# A nanobody against nucleoside 2-deoxyribosyltransferase

The target is nucleoside 2-deoxyribosyltransferase: MFLKFIKDFGLKKIVKKSLHNYKAATAPGKVVTVGVLLDETYFTQKEALIKELVSNGIQRSNIDTLSFKDAVKKGEVMDCCYYTRADISGAGVFQKDDVTAFMNKPFDLLISYYDVGKAPLELPTIKSQAKFKAGFATVDNRLNNFMIKSQAEKYKEFVAELFKYLKILNKI

The starting nanobody, numbered sequentially along its chain: EVQLVESGGGLVQAGESLRLSCAASGSTSEIFFMGWYRQPPGKQREGVAAIYSNGSLEYAESVKGRFAISKANAKNTVYLQMNSLRPEDTAVYYCKVVPGDKAYWGQGTQVTVSS

The two are predicted to dock like this:
């Protein structure tokens, strides 16, 4: 408990400092490659969310996911890429190659799929090299280029609203 | 309804500068996007530059470092400063503004850059 508090406080400071000078520069272009950063500590509909993206015209092979989890249960079948708080150093360095590869990939679109701001999710959103970032309006508005007023459990509404505005913005 | 008034186009020589402006009026609460597109002769309309409601900026690679987008916060007006113009920048330039869930387009202004 006490050690977790100190680590979480330090990481929150790192995020606050990172946001101070953060400018999400982006370029016009069609969305082909999509990264999805999920908070699976409470969101349980990952595959349904991916299915909604596919049904809106994104090829499954162009979707990469990265999931934040509290823990991994013995015998749990996992997609490639997940991390826990233990994979982040006290200095905010990600200690898992899958996570750094995700952050360094220049996705056409990053979907930051969390409606509650947490430093372990905010930091990879900031560090991502994605060309366009979308997320929820309930988190810090500096994190994303585009914010949707919705809730994580309403993933169909989120995706519908996202693709409506991607069309309006000429990104699909 | 939103009305857009564009100005600032014209004919210039390569290397010169122009400044486009686009003023939005009417039902303009909570504009989340203001931007510029262009349609070169015989080509599809393409994005040039945009500013999002949180201040984040978007530039096409071909104009980065030469063009600058800005807005007048209280006036719902977006500007495009175009420096070091090249013949390939010749196009009809369109302002796009998105208040709420509808896109509004300006009438277009011709920019012609001669060599």
């Amino acid at each position: 408990m006490f050690l977790k508090f100190i680590k979480d406080f330090g990481l929150k400071k790192i995020v606050k400092k990172s946001l101070h000078n953060y400018k999400a520069a982006t370029a016009p272009g069609k969305v082909v490659t999509v990264g999805v950063l999920l908070d699976e500590t409470y969101f349980t509909q990952k595959e349904a969310l991916i299915k909604e993206l596919v049904s809106n015209g994104i090829q499954r092979s162009n979707i990469d996911t990265l999931s934040f989890k509290d823990a991994v249960k013995k015998g749990e079948v996992m997609d490639c890429c997940y991390y826990t708080r233990a994979d982040i150093s006290g200095a905010g360095v990600f200690q898992k190659d899958d996570v750094t590869a995700f952050m360094n990939k220049p996705f056409d679109l990053l979907i930051s799929y969390y409606d509650v701001g947490k430093a372990p999710l905010e930091l990879p959103t900031i560090k991502s090299q994605a060309k366009f970032k979308a997320g929820f309006a309930t988190v810090d508005n500096r994190l994303n280029n585009f914010m949707i007023k919705s809730q994580a459990e309403k993933y169909k509404e989120f995706v519908a609203e996202l693709f409506k505005y991607l069309k309006i913005l000429n990104k699909i | 309804e939103v009305q857009l008034v564009e100005s600032g186009g014209g004919l210039v020589q390569a290397g010169e500068s122009l400044r486009l402006s686009c003023a939005a009026s009417g039902s303009t609460s909570e504009i989340f996007f203001m931007g510029w597109y262009r349609q070169p002769p015989g080509k599809q309309r393409e994005g040039v530059a945009a500013i999002y409601s949180n201040g984040s900026l978007e530039y096409a690679e071909s104009v980065k470092g030469r063009f600058a987008i800005s807005k007048a916060n209280a006036k719902n007006t977006v500007y495009l400063q175009m420096n070091s113009l090249r013949p390939e920048d010749t196009a009809v330039y369109y302002c796009k503004v998105v208040p709420g869930d509808k896109a509004y387009w300006g009438q277009g202004t011709q920019v012609t850059v001669s060599s």

All structures and effects here come from computer prediction, so real binding may differ.

## The CDR1 and CDR2 loops

Is Tyr52→Gly one to keep or cut? Cut, since predicted binding worsens sharply. In the parent sequence, CDR2's Tyr52 rests against the target's Phe132. Glycine removes the whole side chain, and presumably that support, leaving no reliably placed complex.

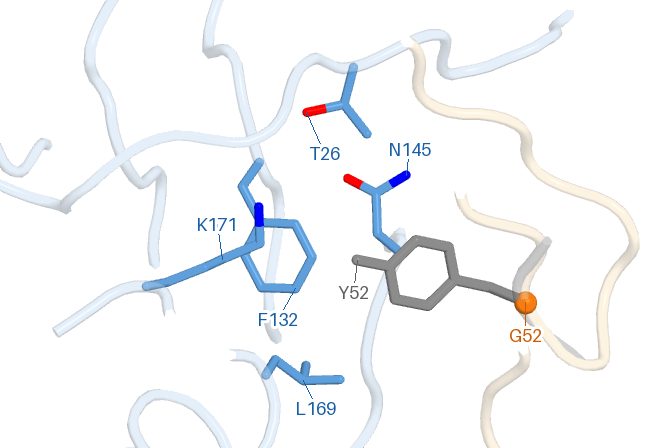
Tyr52→Gly overlaid on the parent's pose near target Phe132, with the old side chain gray, the new residue orange and target residues blue. Each close-up shows one of several predicted models, with close polar atoms joined by dashes; some don't hold up in repeat predictions, and the text doesn't count them.

How does Phe32→Tyr affect binding? Very unfavourably, the prediction says. Phe32 in CDR1 nestles against the target's Phe146, Tyr165 and Leu169. The variant cannot be placed with confidence, suggesting that this hydrophobic patch has no room or partner for a hydroxyl.

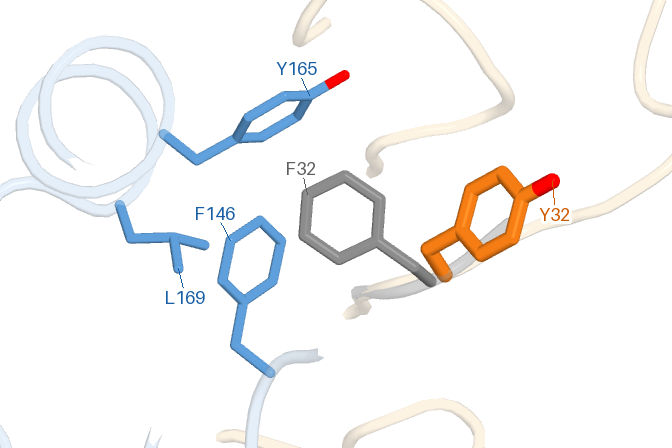
Phe32→Tyr overlaid on the parent's pose, with target Phe146, Tyr165 and Leu169.

Would Ser56→Gln be expected to raise or lower binding? Lower it, by a lot. CDR2's Ser56 touches the target's Ala24 and hydrogen-bonds to its Asn145. Glutamine gives no dependable pose, perhaps because its longer reach puts a polar group where it fits poorly.

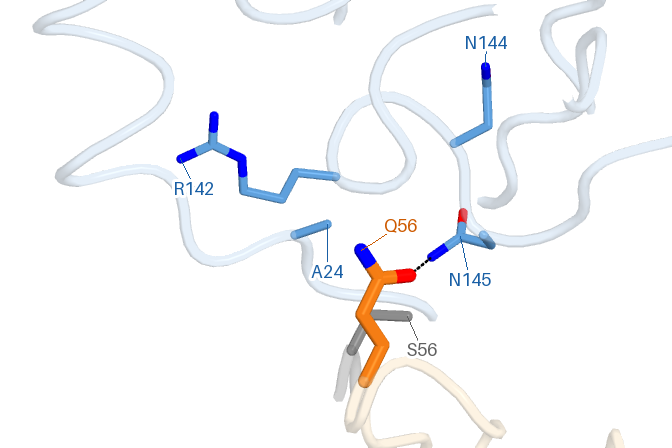
Ser56→Gln beside target Ala24, Asn144 and Asn145.

After Glu58→Asp, how well is the nanobody predicted to bind? Probably far less well. Glu58 in CDR2 lies along the target's Thr26, Ala27 and Pro28 and forms a salt bridge with its Lys171. Aspartate keeps the charge, yet the pose becomes uncertain, so side-chain length seems to matter.

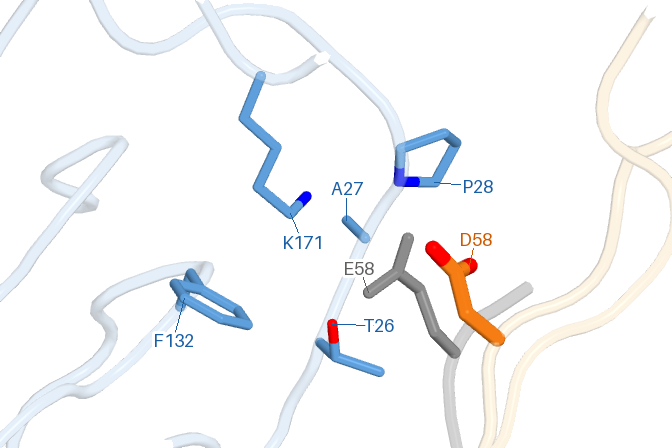
Glu58→Asp with target Thr26, Ala27, Pro28 and Lys171.

Will the target be held less tightly after Tyr52→Phe? Yes, much less tightly, by prediction. Phenylalanine retains a ring that could meet the target's Phe132, but no convincing complex forms. The hydroxyl appears important, though the parent's contacts do not show why.

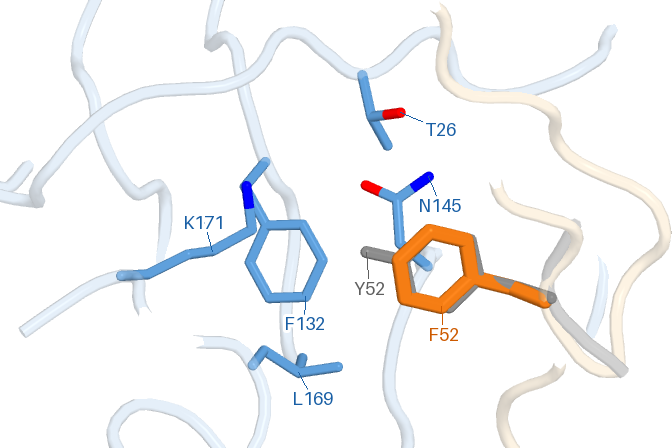
Tyr52→Phe near target Phe132 and Asn145.

What's the call on Ser56→Tyr? Cut it, as modelled binding falls steeply. A large ring replaces the small serine beside the target's Ala24 and Asn145, and the nanobody has no clear placement. Tyrosine may simply be too long and bulky here.

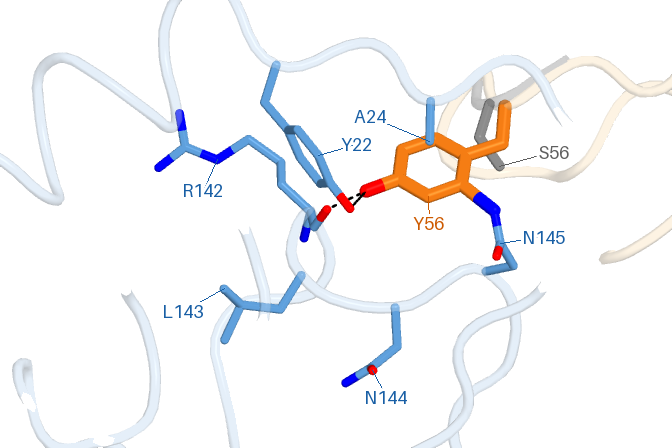
Ser56→Tyr among target Tyr22, Ala24, Asn144 and Asn145.

What is the effect of Phe33→Tyr? Favourable: predicted binding improves, and this design becomes the parent sequence. Both rings at this CDR1 position lean on the target's Leu169, so the contacts leave the gain unexplained. A hydroxyl seems better tolerated here than next door at position 32.

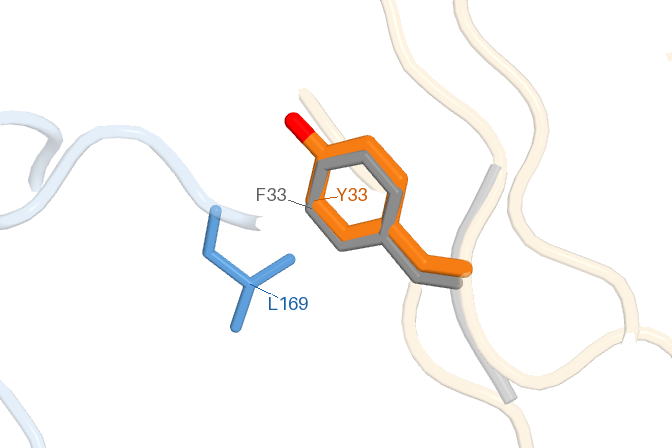
Phe33→Tyr beside target Leu169.

## CDR3 and the neighbouring CDR2 surface

Relative to the parent sequence, is Asp101→Glu predicted to raise or lower binding? Most likely neither, so Asp101 stays. This CDR3 aspartate forms a salt bridge with the target's Lys164 and touches its Tyr165. Glutamate keeps the bridge and leans on Lys164 instead, but also approaches the target's negatively charged Glu161. The gains and costs may cancel.

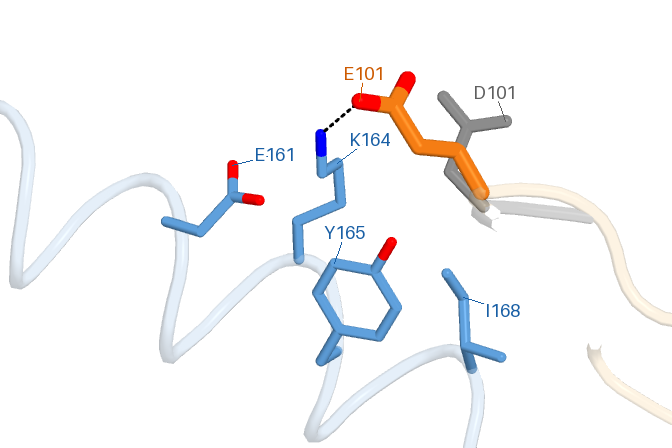
Asp101→Glu with target Glu161, Lys164 and Tyr165.

How well is the design expected to bind with Tyr52→Trp? Probably much less well than its parent. Tryptophan offers the target's Phe132 more aromatic surface, yet yields no trustworthy pose. Its wider ring system and missing hydroxyl may both count against it.

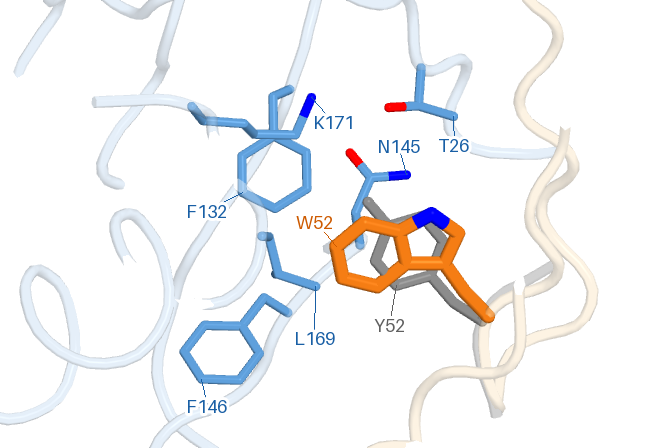
Tyr52→Trp near target Phe132, Asn145 and Phe146.

Does Gly100→Phe loosen the hold on the target? Yes, the computed loss is large. The backbone of CDR3's Gly100 hydrogen-bonds to the target's Tyr165, and the variant has no settled pose. A bulky side chain could block that close approach or disfavour a loop shape that glycine permits.

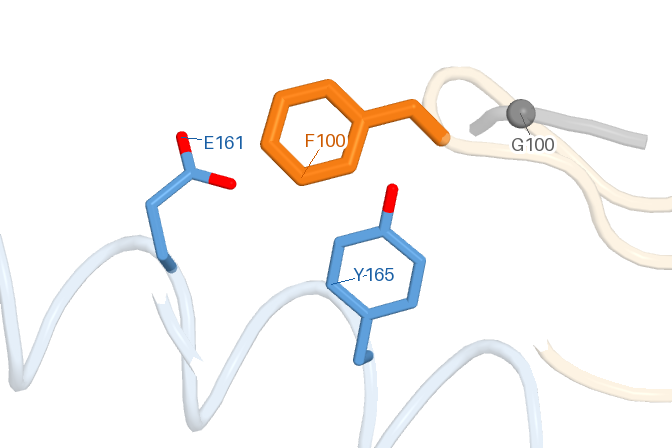
Gly100→Phe overlaid on the parent's pose, near target Glu161 and Tyr165.

Keep or cut Ser56→Leu? Keep: binding is predicted to improve, making this the new parent sequence. Leucine gives up serine's contact with the target's Ala24 and hydrogen bond to Asn145, and instead lies against Tyr22, Asn144 and Asn145. Elsewhere, the binder's Tyr52 gains contact with target Asn145, and its Lys96 gains a hydrogen bond to target Asn170. Binder Leu57 trades its backbone-to-backbone hydrogen bond with target Thr26 for a different one to the same residue. A medium-sized hydrophobic side chain seems to fill this spot better than serine, glutamine or tyrosine.

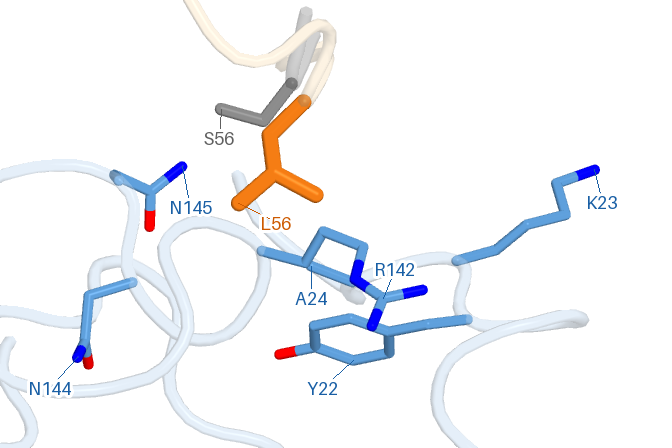
Ser56→Leu with target Tyr22, Ala24, Asn144 and Asn145.

How would you describe the effect of Leu56→Ile? As favourable, with better predicted binding, so isoleucine is carried forward. Of leucine's target partners it keeps only Asn145. The binder also loses Leu57's hydrogen bond to target Thr26 and Glu58's salt bridge to target Lys171. These contacts cannot account for the gain, though isoleucine's branching near the backbone might suit the local conformation.

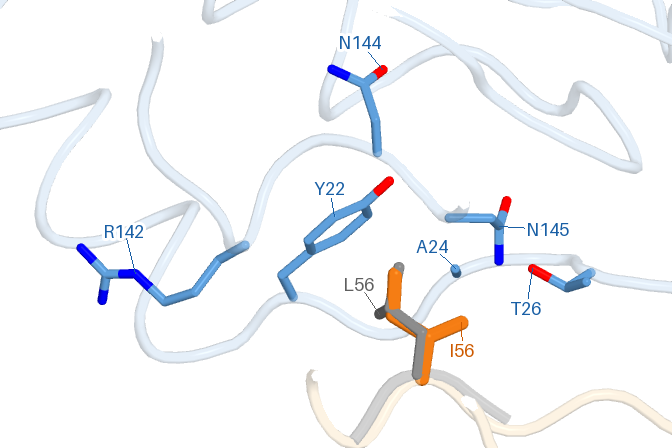
Leu56→Ile near target Tyr22, Asn144 and Asn145.

## Around the target's Leu169 and along CDR2

Is Tyr33→Gly expected to raise or lower binding? Lower it, drastically. Glycine has nothing to lay against the target's Leu169, and the predicted complex becomes unreliable. The ring's cover over that leucine is probably an important part of the interface.

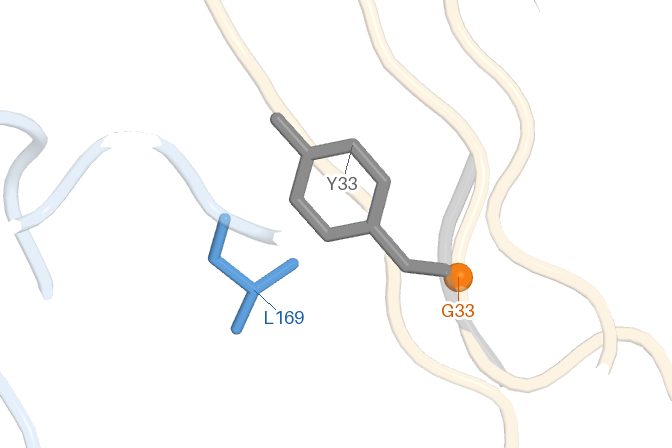
Tyr33→Gly overlaid on the parent's pose, beside target Leu169.

After Val98→Ile, how does predicted binding compare? It is probably about the same, and the parent keeps valine. CDR3's Val98 touches the target's Ile168, while isoleucine reaches Leu169 too. The salt bridge from binder Glu58 to target Lys171 returns, but framework Tyr37 loses contact with target Asn170. The exchange looks roughly even.

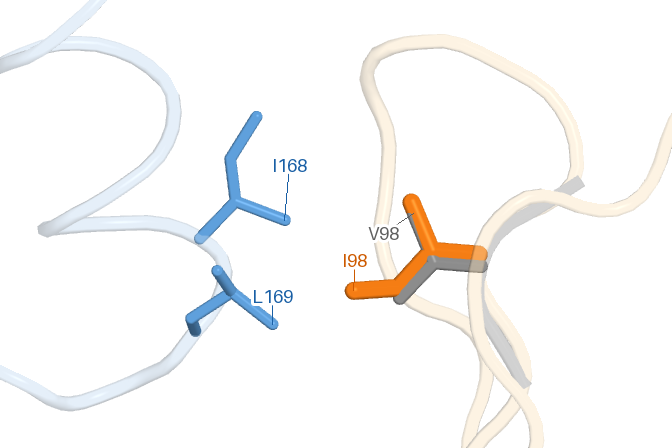
Val98→Ile with target Ile168 and Leu169.

Will the target be bound less tightly after Tyr52→Met? Yes, far less tightly, according to the prediction. Tyr52 now sits against the target's Phe132 and Asn145, and flexible methionine produces no credible pose. Taken with glycine, phenylalanine and tryptophan, this suggests the site needs both tyrosine's shape and its hydroxyl.

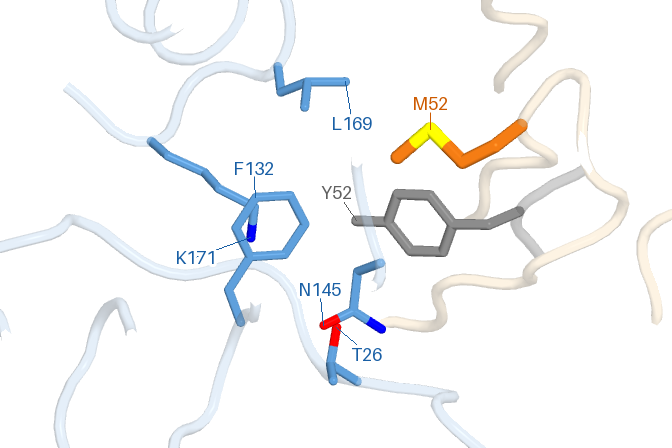
Tyr52→Met near target Phe132 and Asn145.

Is Lys96→Ile a swap to keep? No, expected binding drops heavily. Lys96 in CDR3 hydrogen-bonds to the target's Asn170 and to the backbone of its Ile168. Isoleucine's side chain can make neither bond, which plausibly explains why the nanobody no longer docks convincingly.

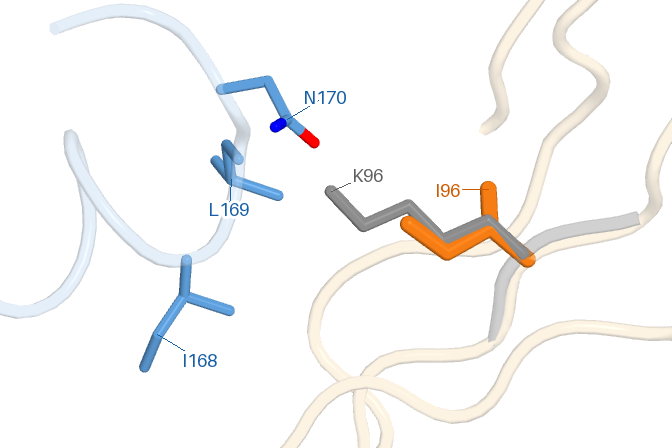
Lys96→Ile overlaid on the parent's pose, with target Ile168, Leu169 and Asn170.

What does Glu58→Asp do in the current parent sequence? It is again strongly unfavourable for predicted binding, with no secure pose. This parent already lacks the salt bridge to target Lys171, so breaking it cannot be the whole story. More likely, glutamate's extra carbon helps it lie along the target's Thr26, Ala27 and Pro28.

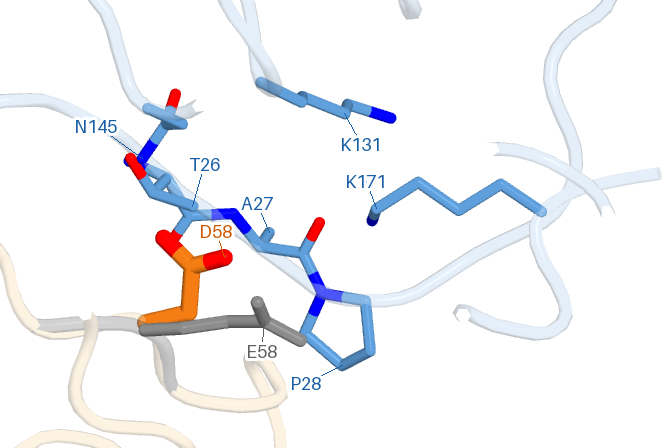
Glu58→Asp overlaid on the parent's pose, near target Thr26, Ala27, Pro28 and Lys171.

Would Tyr33→Leu be predicted to raise or lower binding? Most likely lower it, and severely. Leucine might seem a natural partner for the target's Leu169, but the resulting pose is doubtful. Since phenylalanine and tyrosine both work here, a flat aromatic ring appears to matter more than hydrophobicity alone.

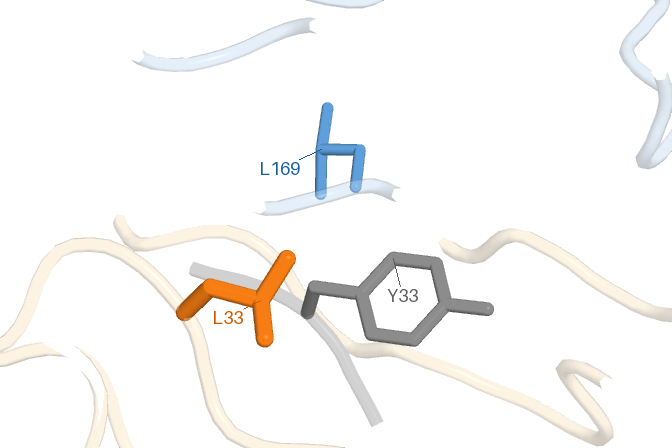
Tyr33→Leu beside target Leu169.

## The interface as a whole

The best design carries Phe33→Tyr + Ser56→Ile. It is predicted to bind far better than the starting nanobody, with a confidently modelled interface.

Its sequence is: EVQLVESGGGLVQAGESLRLSCAASGSTSEIFYMGWYRQPPGKQREGVAAIYSNGILEYAESVKGRFAISKANAKNTVYLQMNSLRPEDTAVYYCKVVPGDKAYWGQGTQVTVSS

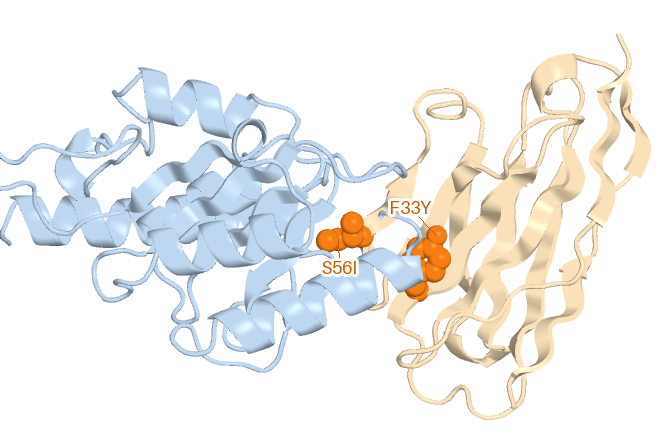
The final complex, with the target pale blue, the binder pale orange and the side chains that differ from the start as orange spheres.

Around the helical stretch of the target containing Tyr165, Ile168 and Leu169, the predictions favour aromatic rings from the binder: phenylalanine at 32 and preferably tyrosine at 33. Valine or isoleucine serves at 98. They also favour glycine at 100 and lysine at 96 for hydrogen bonding, while either acidic residue at 101 can pair with target Lys164.

In CDR2, they favour tyrosine at 52 against target Phe132, and a branched hydrophobic residue at 56 against target Asn145, with isoleucine the best tried. Glutamate at 58 suits the target's Thr26 to Pro28 loop. The binder's Asn54 and Tyr59 hydrogen-bond to the target's backbone in both the starting and final designs, but neither is tested.

The swaps to avoid, by these predictions, are replacing Tyr52, adding a hydroxyl at 32, removing the ring at 33 and shortening Glu58. Glutamine or tyrosine at 56, isoleucine at 96 and phenylalanine at 100 are likewise expected to cost a great deal of binding.